The target is a YopX protein domain-containing protein from Bacillaceae.

Target sequence: MRSGKKAVYKGKEYEYISTDDEIYKLFVRKGSDAPDDFEINEKGNFQKFVNRDELDDVYNIRQFAKYKGHTFPIWEMDGEKLLLGEGSYTIAQEVGFSPSELPWERGLYKKWVSKIDVEEIVEERKPL

Starting minibinder sequence: MKKVEVSEKHEKPYYKIKEKIKYLMRKHDDNREILELLFEILEGFFNEIDLDIAEGEEEKFPKRFKKVWKELEKIQ

Computed backbone of the complex, before any changes:
């Protein structure tokens, strides 16, 4: 899943962890290639600390699926299936979503759907 | 959504965040605009905590919890 906070460094998108307001820890999970100026940390991931002014952009990605005439946030991906979330009872009932069993998702609805039944996957990019 | 487990010393503040989100989602269960905002806050929060755990940096949790609490307080 592409969702989450991203930073663009030298034209390439990375996951990051903010250490304070001006310093970002870019990282690449082990098993992926990283530029030579990244270093391996004790967890086996590649990391580089940069200031905000070294970043071309910083944003958050959310992914949505267009499904049965509605647009739903994608909560999870598992191979060819997507878990869609919805807060409206009326919409959930119309498209066959089930109430979430998780206590902190009370009043929310979700459904596993096949990618074949999804019209389009779109993403929303919000600047930070 | 992905299950996140925190160490014992962070359990209380972590549960406070979850209970606040649960309360706001129930309070606004017929307001799609607010529910979408709560989804965005929730997704961002779990994503940050998951990355902190992956890097073994749970010492950052108090700052993360404080930040998300401020975001949630803006929703009445």
């Amino acid at each position: 899943m592409r969702s989450g906070k991203k930073a663009v460094y030298k034209g390439k998108e990375y996951e990051y962890i903010s250490t304070d307001d001006e310093i970002y820890k870019l990282f690449v999970r082990k098993g992926s290639d990283a530029p030579d100026d990244f270093e391996i940390n004790e967890k086996g991931n590649f990391q580089k600390f940069v200031n905000r002014d070294e970043l071309d952009d910083v944003y958050n990605i959310r992914q949505f699926a267009k499904y049965k005439g509605h647009t739903f946030p994608i909560w999870e991906m598992d191979g060819e299936k997507l878990l869609l979330g919805e807060g409206s009872y009326t919409i959930a009932q119309e498209v066959g979503f089930s109430p979430s069993e998780l206590p902190w998702e009370r009043g929310l609805y979700k459904k596993w759907v096949s990618k074949i039944d999804v019209e389009e996957i779109v993403e929303e990019r919000k600047p930070l | 959504m992905k299950k996140v487990e925190v160490s014992e010393k962070h359990e209380k503040p972590y549960y406070k965040i979850k209970e606040k989100i649960k309360y706001l989602m129930r309070k606004h269960d017929d307001n799609r605009e607010i529910l979408e905002l709560l989804f965005e806050i929730l997704e961002g929060f779990f994503n940050e905590i998951d990355l902190d755990i992956a890097e073994g940096e749970e010492e950052k949790f108090p700052k993360r919890f404080k930040k998300v609490w401020k975001e949630l307080e803006k929703i009445q």

All structures and binding effects described here are model predictions, and experiments might show something different.

Trial 1 made the swap A54L in the binder's second helix, where Ala54 only grazed the target's Arg29, Lys43 and Asn45. Predicted binding was reduced, and the starting design remained the incumbent, the best so far. The variant could not be placed reliably on the target, so its contacts offered no explanation.

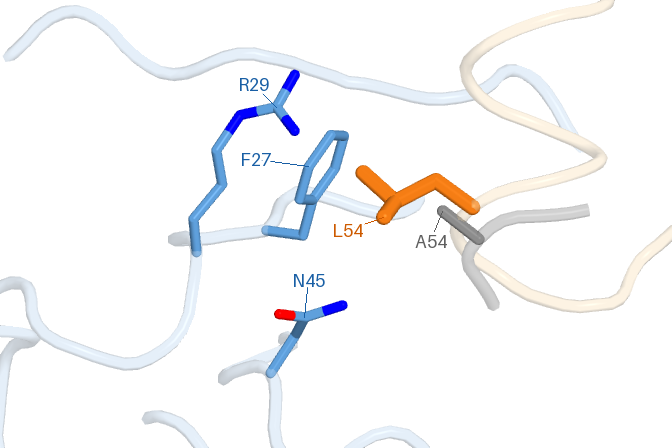
A54L is shown near target Phe27, Arg29 and Asn45, with the old side chain gray, the new one orange and target residues blue. Throughout, dashed lines are the polar contacts of just the one model drawn; some don't hold up in repeat predictions, and the text doesn't count them.

Trial 2, A54W, put a large aromatic ring in place of the same lightly engaged alanine. The variant was inferior to the incumbent by the score. Its binding mode was uncertain, leaving open whether the ring found anything to rest against.

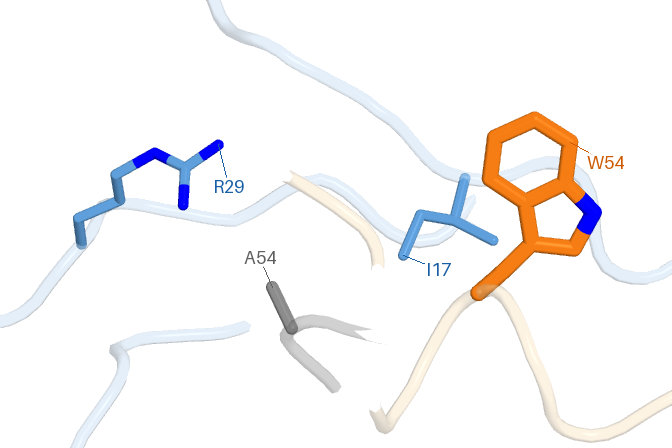
A54W is laid onto the earlier design's pose, beside target Ile17 and Arg29.

Trial 3 tried A54K, giving that position a long, positive side chain. The swap was predicted to be deleterious. Repulsion from target Arg29 or Lys43 was conceivable, but there was no dependable structure to support the idea.

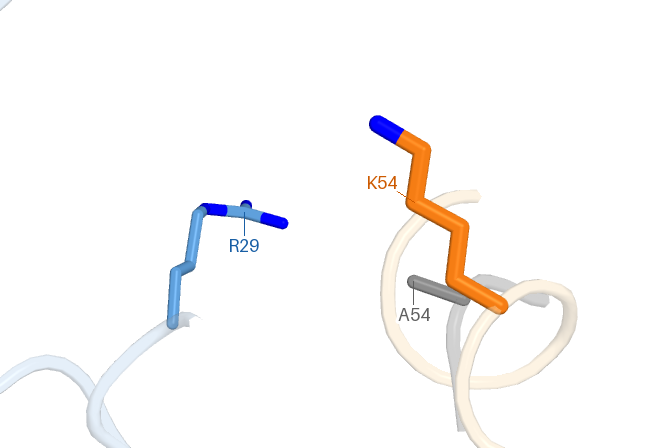
A54K is shown with target Arg29.

Trial 4 combined E48F+D52P in helix 2. Binder Glu48 had formed a salt bridge with target Lys5, while Asp52 only brushed target Ile17. The pair was computed to be unfavorable, and no clear docking emerged. Phenylalanine cannot keep a salt bridge and proline tends to break helices, so either could have been responsible.

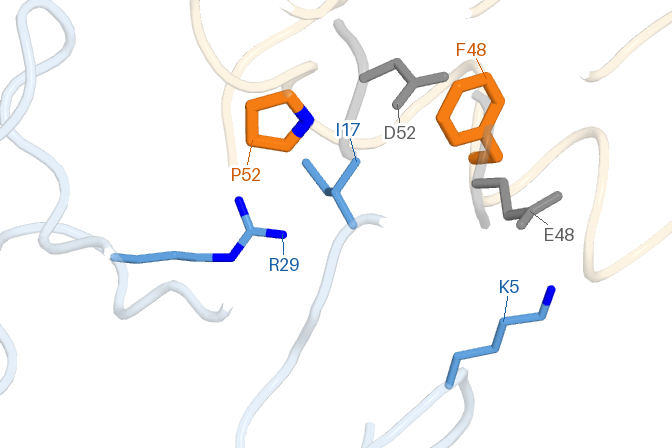
E48F+D52P is laid onto the earlier design's pose, with target Lys5, Ile17 and Arg29.

Trial 5, E55I+E57W, replaced two binder glutamates that both paired with target Lys25. Glu55, in helix 2, also lay against target Ile17 and hydrogen-bonded to Asn41 and Asn45, while Glu57 sat in the following loop. Together the swaps were predicted to diminish binding. The resulting complex was too uncertain to interpret, though trading both partners of a lysine for bulky nonpolar groups may have been costly.

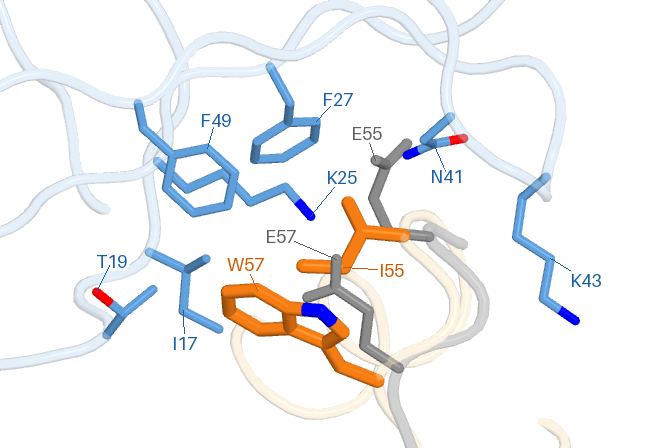
E55I+E57W is shown with target residues including Ile17, Lys25, Phe27 and Asn41.

Trial 6 tested E40K+K63M. In helix 2, binder Glu40 had leaned on target Arg62 and Lys126, forming a salt bridge with the latter; in helix 3, Lys63 scarcely reached target Thr19 and Asp20. Predicted binding was reduced, with no trustworthy placement. Reversing a charge beside two basic residues was a plausible cause, although the swaps were not separated.

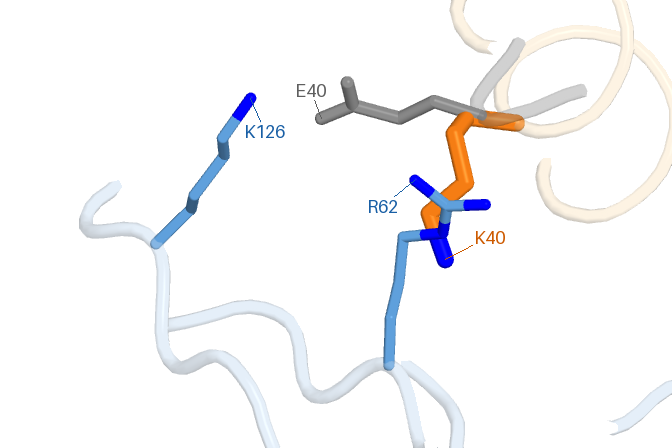
E40K is laid onto the earlier design's pose, beside target Arg62 and Lys126.

Trial 7 shortened that same partner of target Lys126 by one carbon, through E40D. The variant was inferior by the score, and its position on the target was unresolved. Since the charge was preserved, glutamate's reach probably mattered too, or perhaps its greater preference for helices.

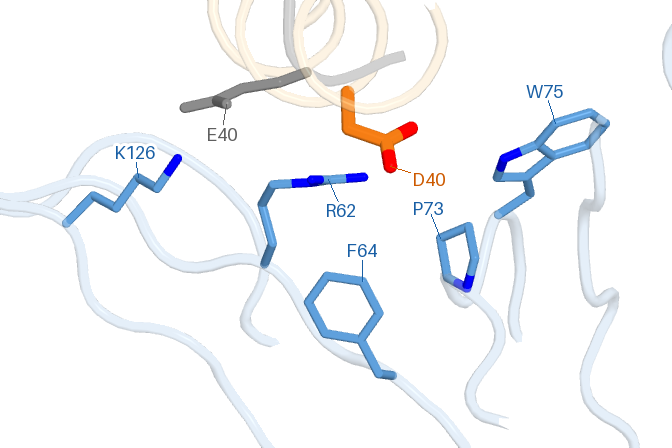
E40D is laid onto the earlier design's pose, with target residues including Arg62, Trp75 and Lys126.

Trial 8 made R64Y in helix 3, where binder Arg64 donated a hydrogen bond to the backbone of target Ser18. Predicted binding was essentially unchanged, and the incumbent stayed. The tyrosine made no lasting contact, and binder Glu48 lost its packing against target Lys5. The arginine's hydrogen bond thus appeared dispensable.

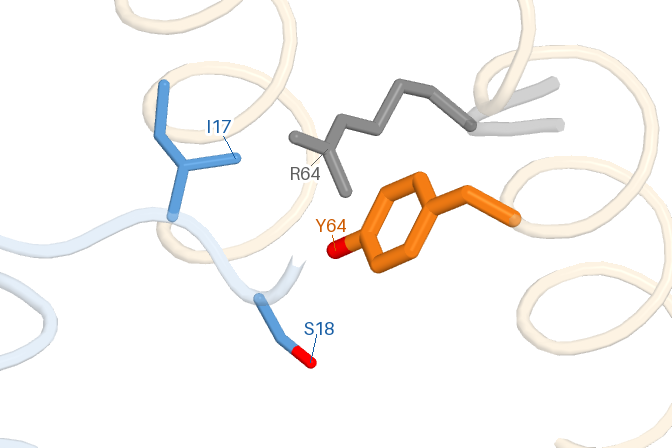
R64Y is shown with target Ile17 and Ser18.

Trial 9 introduced R26Y in helix 1, at an arginine with no consistent target contact. The swap was computed to be unfavorable. No reliable complex resulted, and the contacts did not explain the loss.

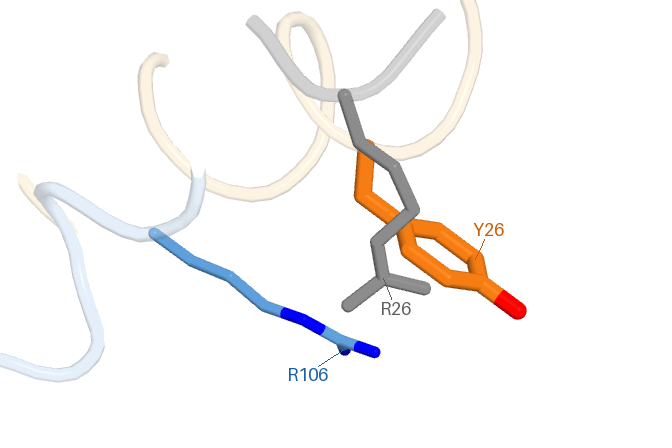
R26Y is laid onto the earlier design's pose, near target Arg106.

Trial 10, E55G, removed the binder side chain that touched target Ile17, paired with Lys25 and hydrogen-bonded to Asn41 and Asn45. Predicted binding was greatly improved, and this variant became the incumbent. Gly55 made only glancing contacts, but the backbone of binder Ala54 now hydrogen-bonded to those two asparagines. Binder Glu48 shifted its packing from target Lys5 to Ile17, and binder Leu51 reached target Glu15. Removing the side chain may have let the helix settle more closely against the target's strands, which would explain how giving up attractive-looking contacts could pay.

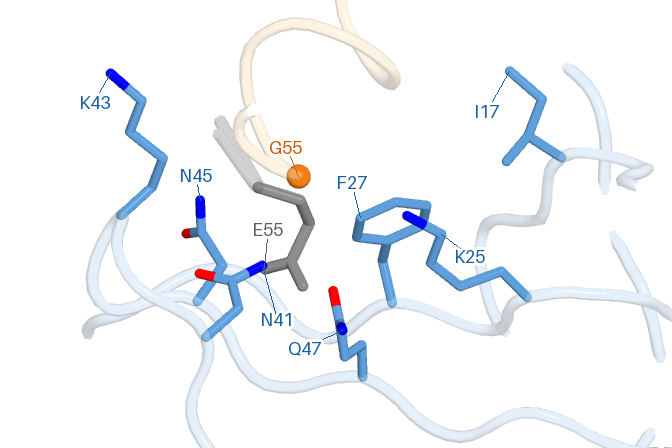
E55G is shown with target residues including Lys25, Phe27, Asn41 and Asn45.

Trial 11 applied A54L to the new incumbent, with the alanine's backbone now bonded to target Asn41 and Asn45. The swap was predicted to be strongly deleterious and was dropped. No convincing binding mode was found, so the cause stayed unclear.

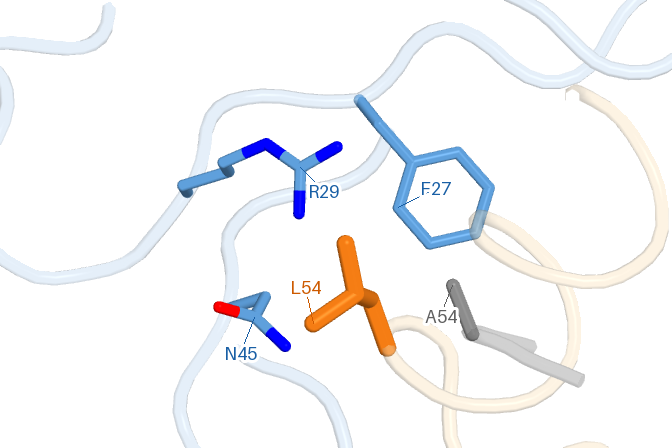
A54L is shown with target Phe27, Arg29 and Asn45.

Trial 12 made D29L in the loop between the binder's first two helices. Asp29 had nestled against target Ser88 and Tyr89, bonding through its own backbone to the serine and through its side chain to the tyrosine's backbone. This variant was inferior by the score. Leucine touched target Gly107 instead, while binder Met1, Leu35 and Phe39 lost packing against target Trp75, Ser88 and Pro73, respectively. A nonpolar residue here may have shifted the loop and unsettled the surrounding interface.

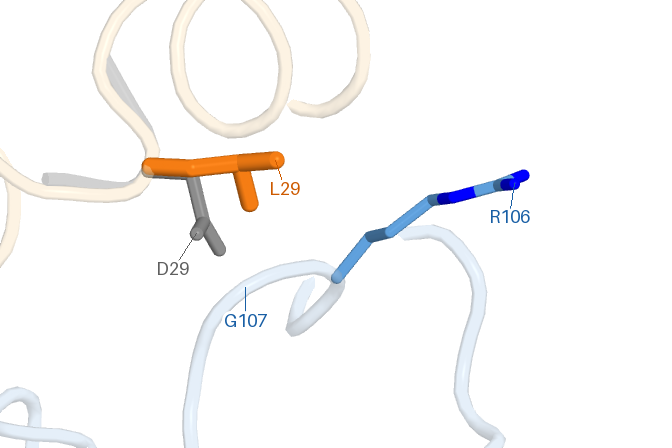
D29L is shown near target Arg106 and Gly107, with the old binder laid onto the new pose.

Trial 13 combined K22F+A54L+K67R, one swap in each helix. Binder Lys22 had rested on target Arg106 and hydrogen-bonded to its backbone, Ala54 held the two target asparagines, and Lys67 sat near the like-charged target Lys5. The trio was predicted to boost binding, and all three swaps entered the incumbent.

Phe22 packed against target Glu105 and Leu108, while binder Arg26 took over the bond to target Arg106. Leu54 kept its backbone bonds and added contact with target Phe27, and Arg67 had no regular partner. Binder Asp29 lost its bond to target Tyr89, so that bond was apparently not essential. New nonpolar packing and less repulsion near target Lys5 could explain the gain. Because A54L alone had been harmful on the same incumbent, the result depended on one or both of its companions.

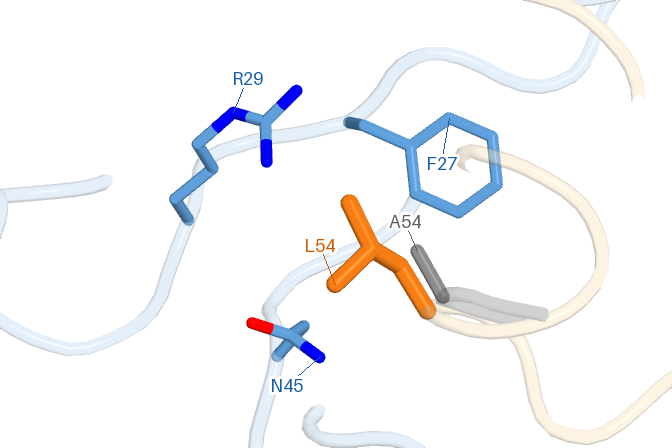
A54L is shown beside target Phe27, Arg29 and Asn45.

Trial 14 tested D29I+E48Y. Binder Asp29 still had its backbone bond to target Ser88, and Glu48 lay against target Ile17. Predicted binding was sharply reduced. Ile29 merely skimmed target Gly87, Ser88 and Tyr89, and Tyr48 rested on target Lys5. This fitted the earlier losses involving a nonpolar residue at 29 or an aromatic one at 48, but the blame could not be divided.

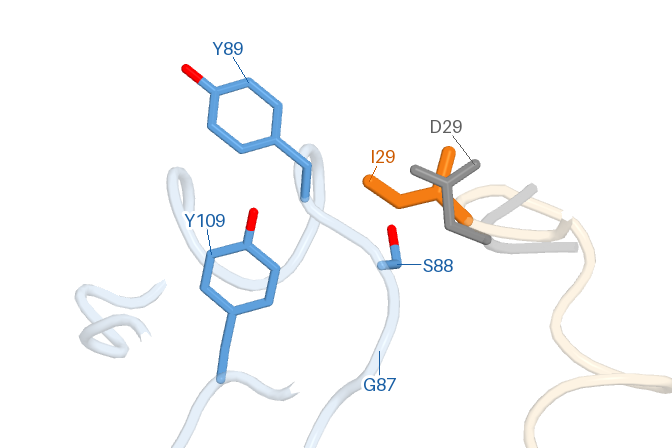
D29I is shown with target Gly87, Ser88, Tyr89 and Tyr109.

Trial 15, L35Y+L51N, replaced two leucines of helix 2. Leu35 had covered target Gly87 and Ser88, and Leu51 had met target Phe27. The combination was computed to be highly unfavorable. Tyr35 lay on target Glu86 and Gly87, while Asn51 stayed against target Phe27 and hydrogen-bonded to the backbone of Tyr16. Further contacts appeared elsewhere without rescuing it. Burying a polar amide may have cost more than its hydrogen bond repaid, or the tyrosine may have fitted poorly against the target's loop.

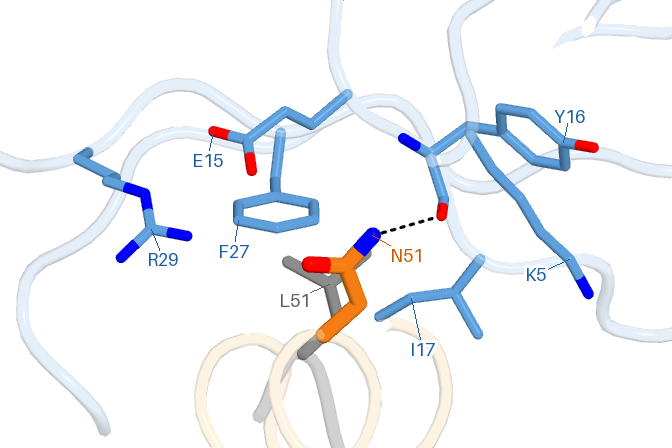
L51N is shown with target residues including Tyr16, Ile17 and Phe27.

Trial 16 made F22Y+R26K in helix 1. Binder Phe22 had contacted target Glu105 and Leu108, and Arg26 had stretched along target Arg106 and Gly107, bonding to the former's backbone. These swaps were predicted to diminish binding. Tyr22 kept the ring's partners and added target Trp104, but Lys26 hardly reached the target, and binder Asp50 lost a salt bridge to target Arg29. Lysine may have been unable to reproduce the bonding of arginine's broad guanidinium group, though a penalty from the new hydroxyl could not be excluded.

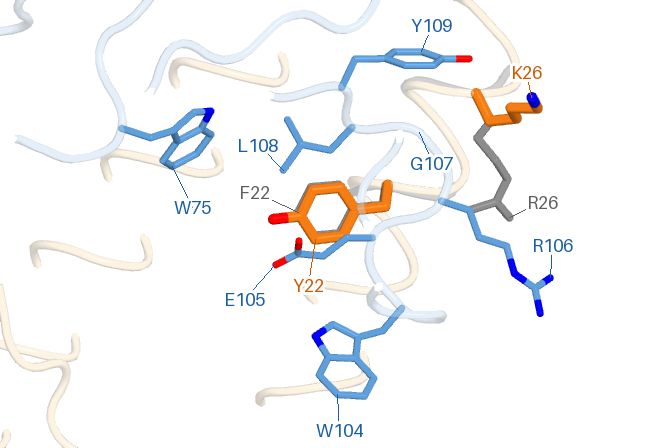
F22Y+R26K is shown with target residues including Trp104, Glu105, Arg106 and Leu108.

Trial 17 paired Y15L+E36D. Binder Tyr15, in helix 1, had leaned on target Trp104, while Glu36, in helix 2, by now only brushed target Arg62. The variant was superior by the score and became the incumbent. Both new residues kept the same partners as the old ones, and farther away binder Asn47 and Glu48 gained packing against target Gly4 and Lys5, respectively. A small adjustment in seating was possible, but the local contacts did not explain the gain or single out either swap.

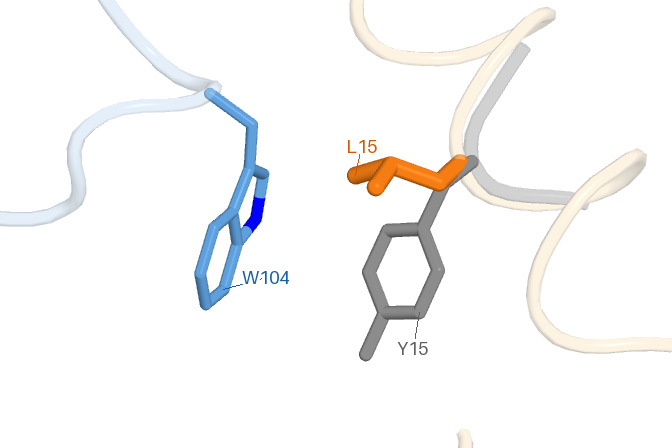
Y15L is shown with target Trp104.

Trial 18 reversed a charge in helix 3 with K66E, where the lysine had no persistent target partner. The swap was predicted to be neutral and was not kept. Glutamate likewise stayed off the target, although binder Leu54 picked up packing against target Asn45. The position probably lay too far from the interface for its charge to matter.

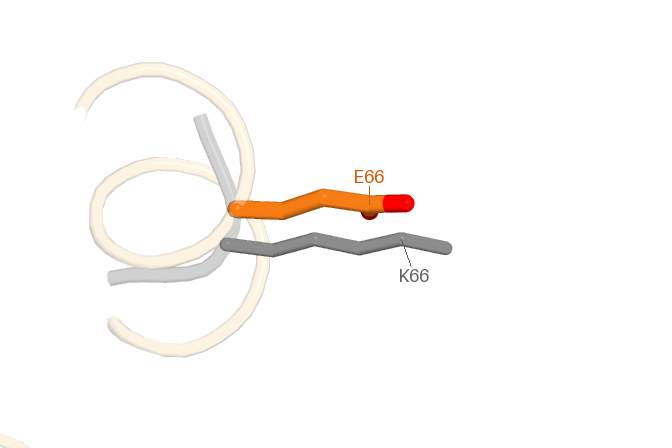
K66E is shown with no target residue close enough to be drawn.

Trial 19 made F22H, where the binder's phenyl ring now sat among target Trp75, Glu105 and Leu108. Predicted binding was greatly reduced. His22 touched target Arg106 instead, binder Arg26 and Met1 lost their hydrogen bonds to the backbones of target Arg106 and Trp75, and binder Leu15 left target Trp104. The smaller, more polar ring was probably a poor match for this largely nonpolar patch, with effects spreading to its neighbors.

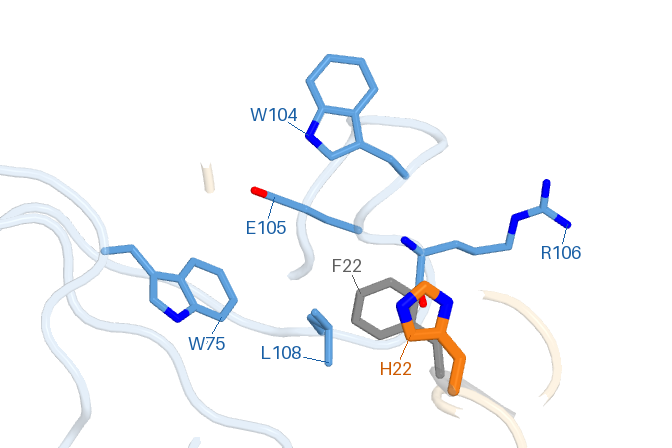
F22H is shown with target Trp75, Trp104, Glu105, Arg106 and Leu108.

The best design of the series was the incumbent from trial 17, carrying Y15L+K22F+E36D+A54L+E55G+K67R. It was far superior to the start by the score, and its interface was predicted with confidence.

Final sequence: MKKVEVSEKHEKPYLKIKEKIFYLMRKHDDNREILDLLFEILEGFFNEIDLDILGGEEEKFPKRFKRVWKELEKIQ

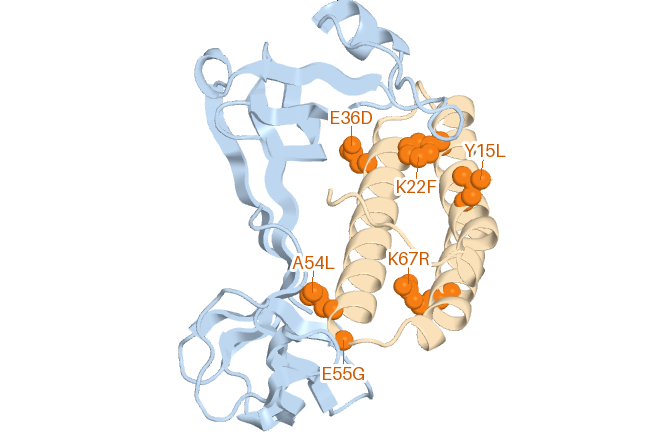
The whole final complex is shown with the target pale blue, the binder pale orange and the side chains that differ from the start as orange spheres.

For this target, the predictions favored nonpolar packing in two regions. Around target Trp75, Trp104 and Leu108, the binder supplied Leu15, Phe22, Phe39 and Leu42, with Leu35 nearby on the target's Gly87 and Ser88. Around target Phe27, it supplied Leu51 and Leu54, the latter accepted only alongside K22F+K67R. Glycine at binder position 55 gave the clearest single gain, apparently by letting the neighboring backbone reach target Asn41 and Asn45.

Polar contacts bordered these patches. The predictions favored keeping the binder's full-length Glu40 opposite target Lys126, Arg26 beside the backbone of target Arg106, and Asp29 in the connecting loop. Binder Arg32 and Glu43 formed modelled salt bridges with target Glu86 and Arg62, but like binder Phe39 and Leu42 they were never varied. Binder positions 64 and 66 tolerated the swaps tried.

The predictions argued against histidine at binder position 22, tyrosine at 26, nonpolar residues at 29, a shorter acid at 40 and enlarging 54 on its own. With less certainty, because the swaps came in pairs, they also disfavored lysine at 26 or 40, tyrosine at 22 or 35, aromatics at 48, asparagine at 51, proline at 52 and bulky nonpolar side chains at 55 and 57.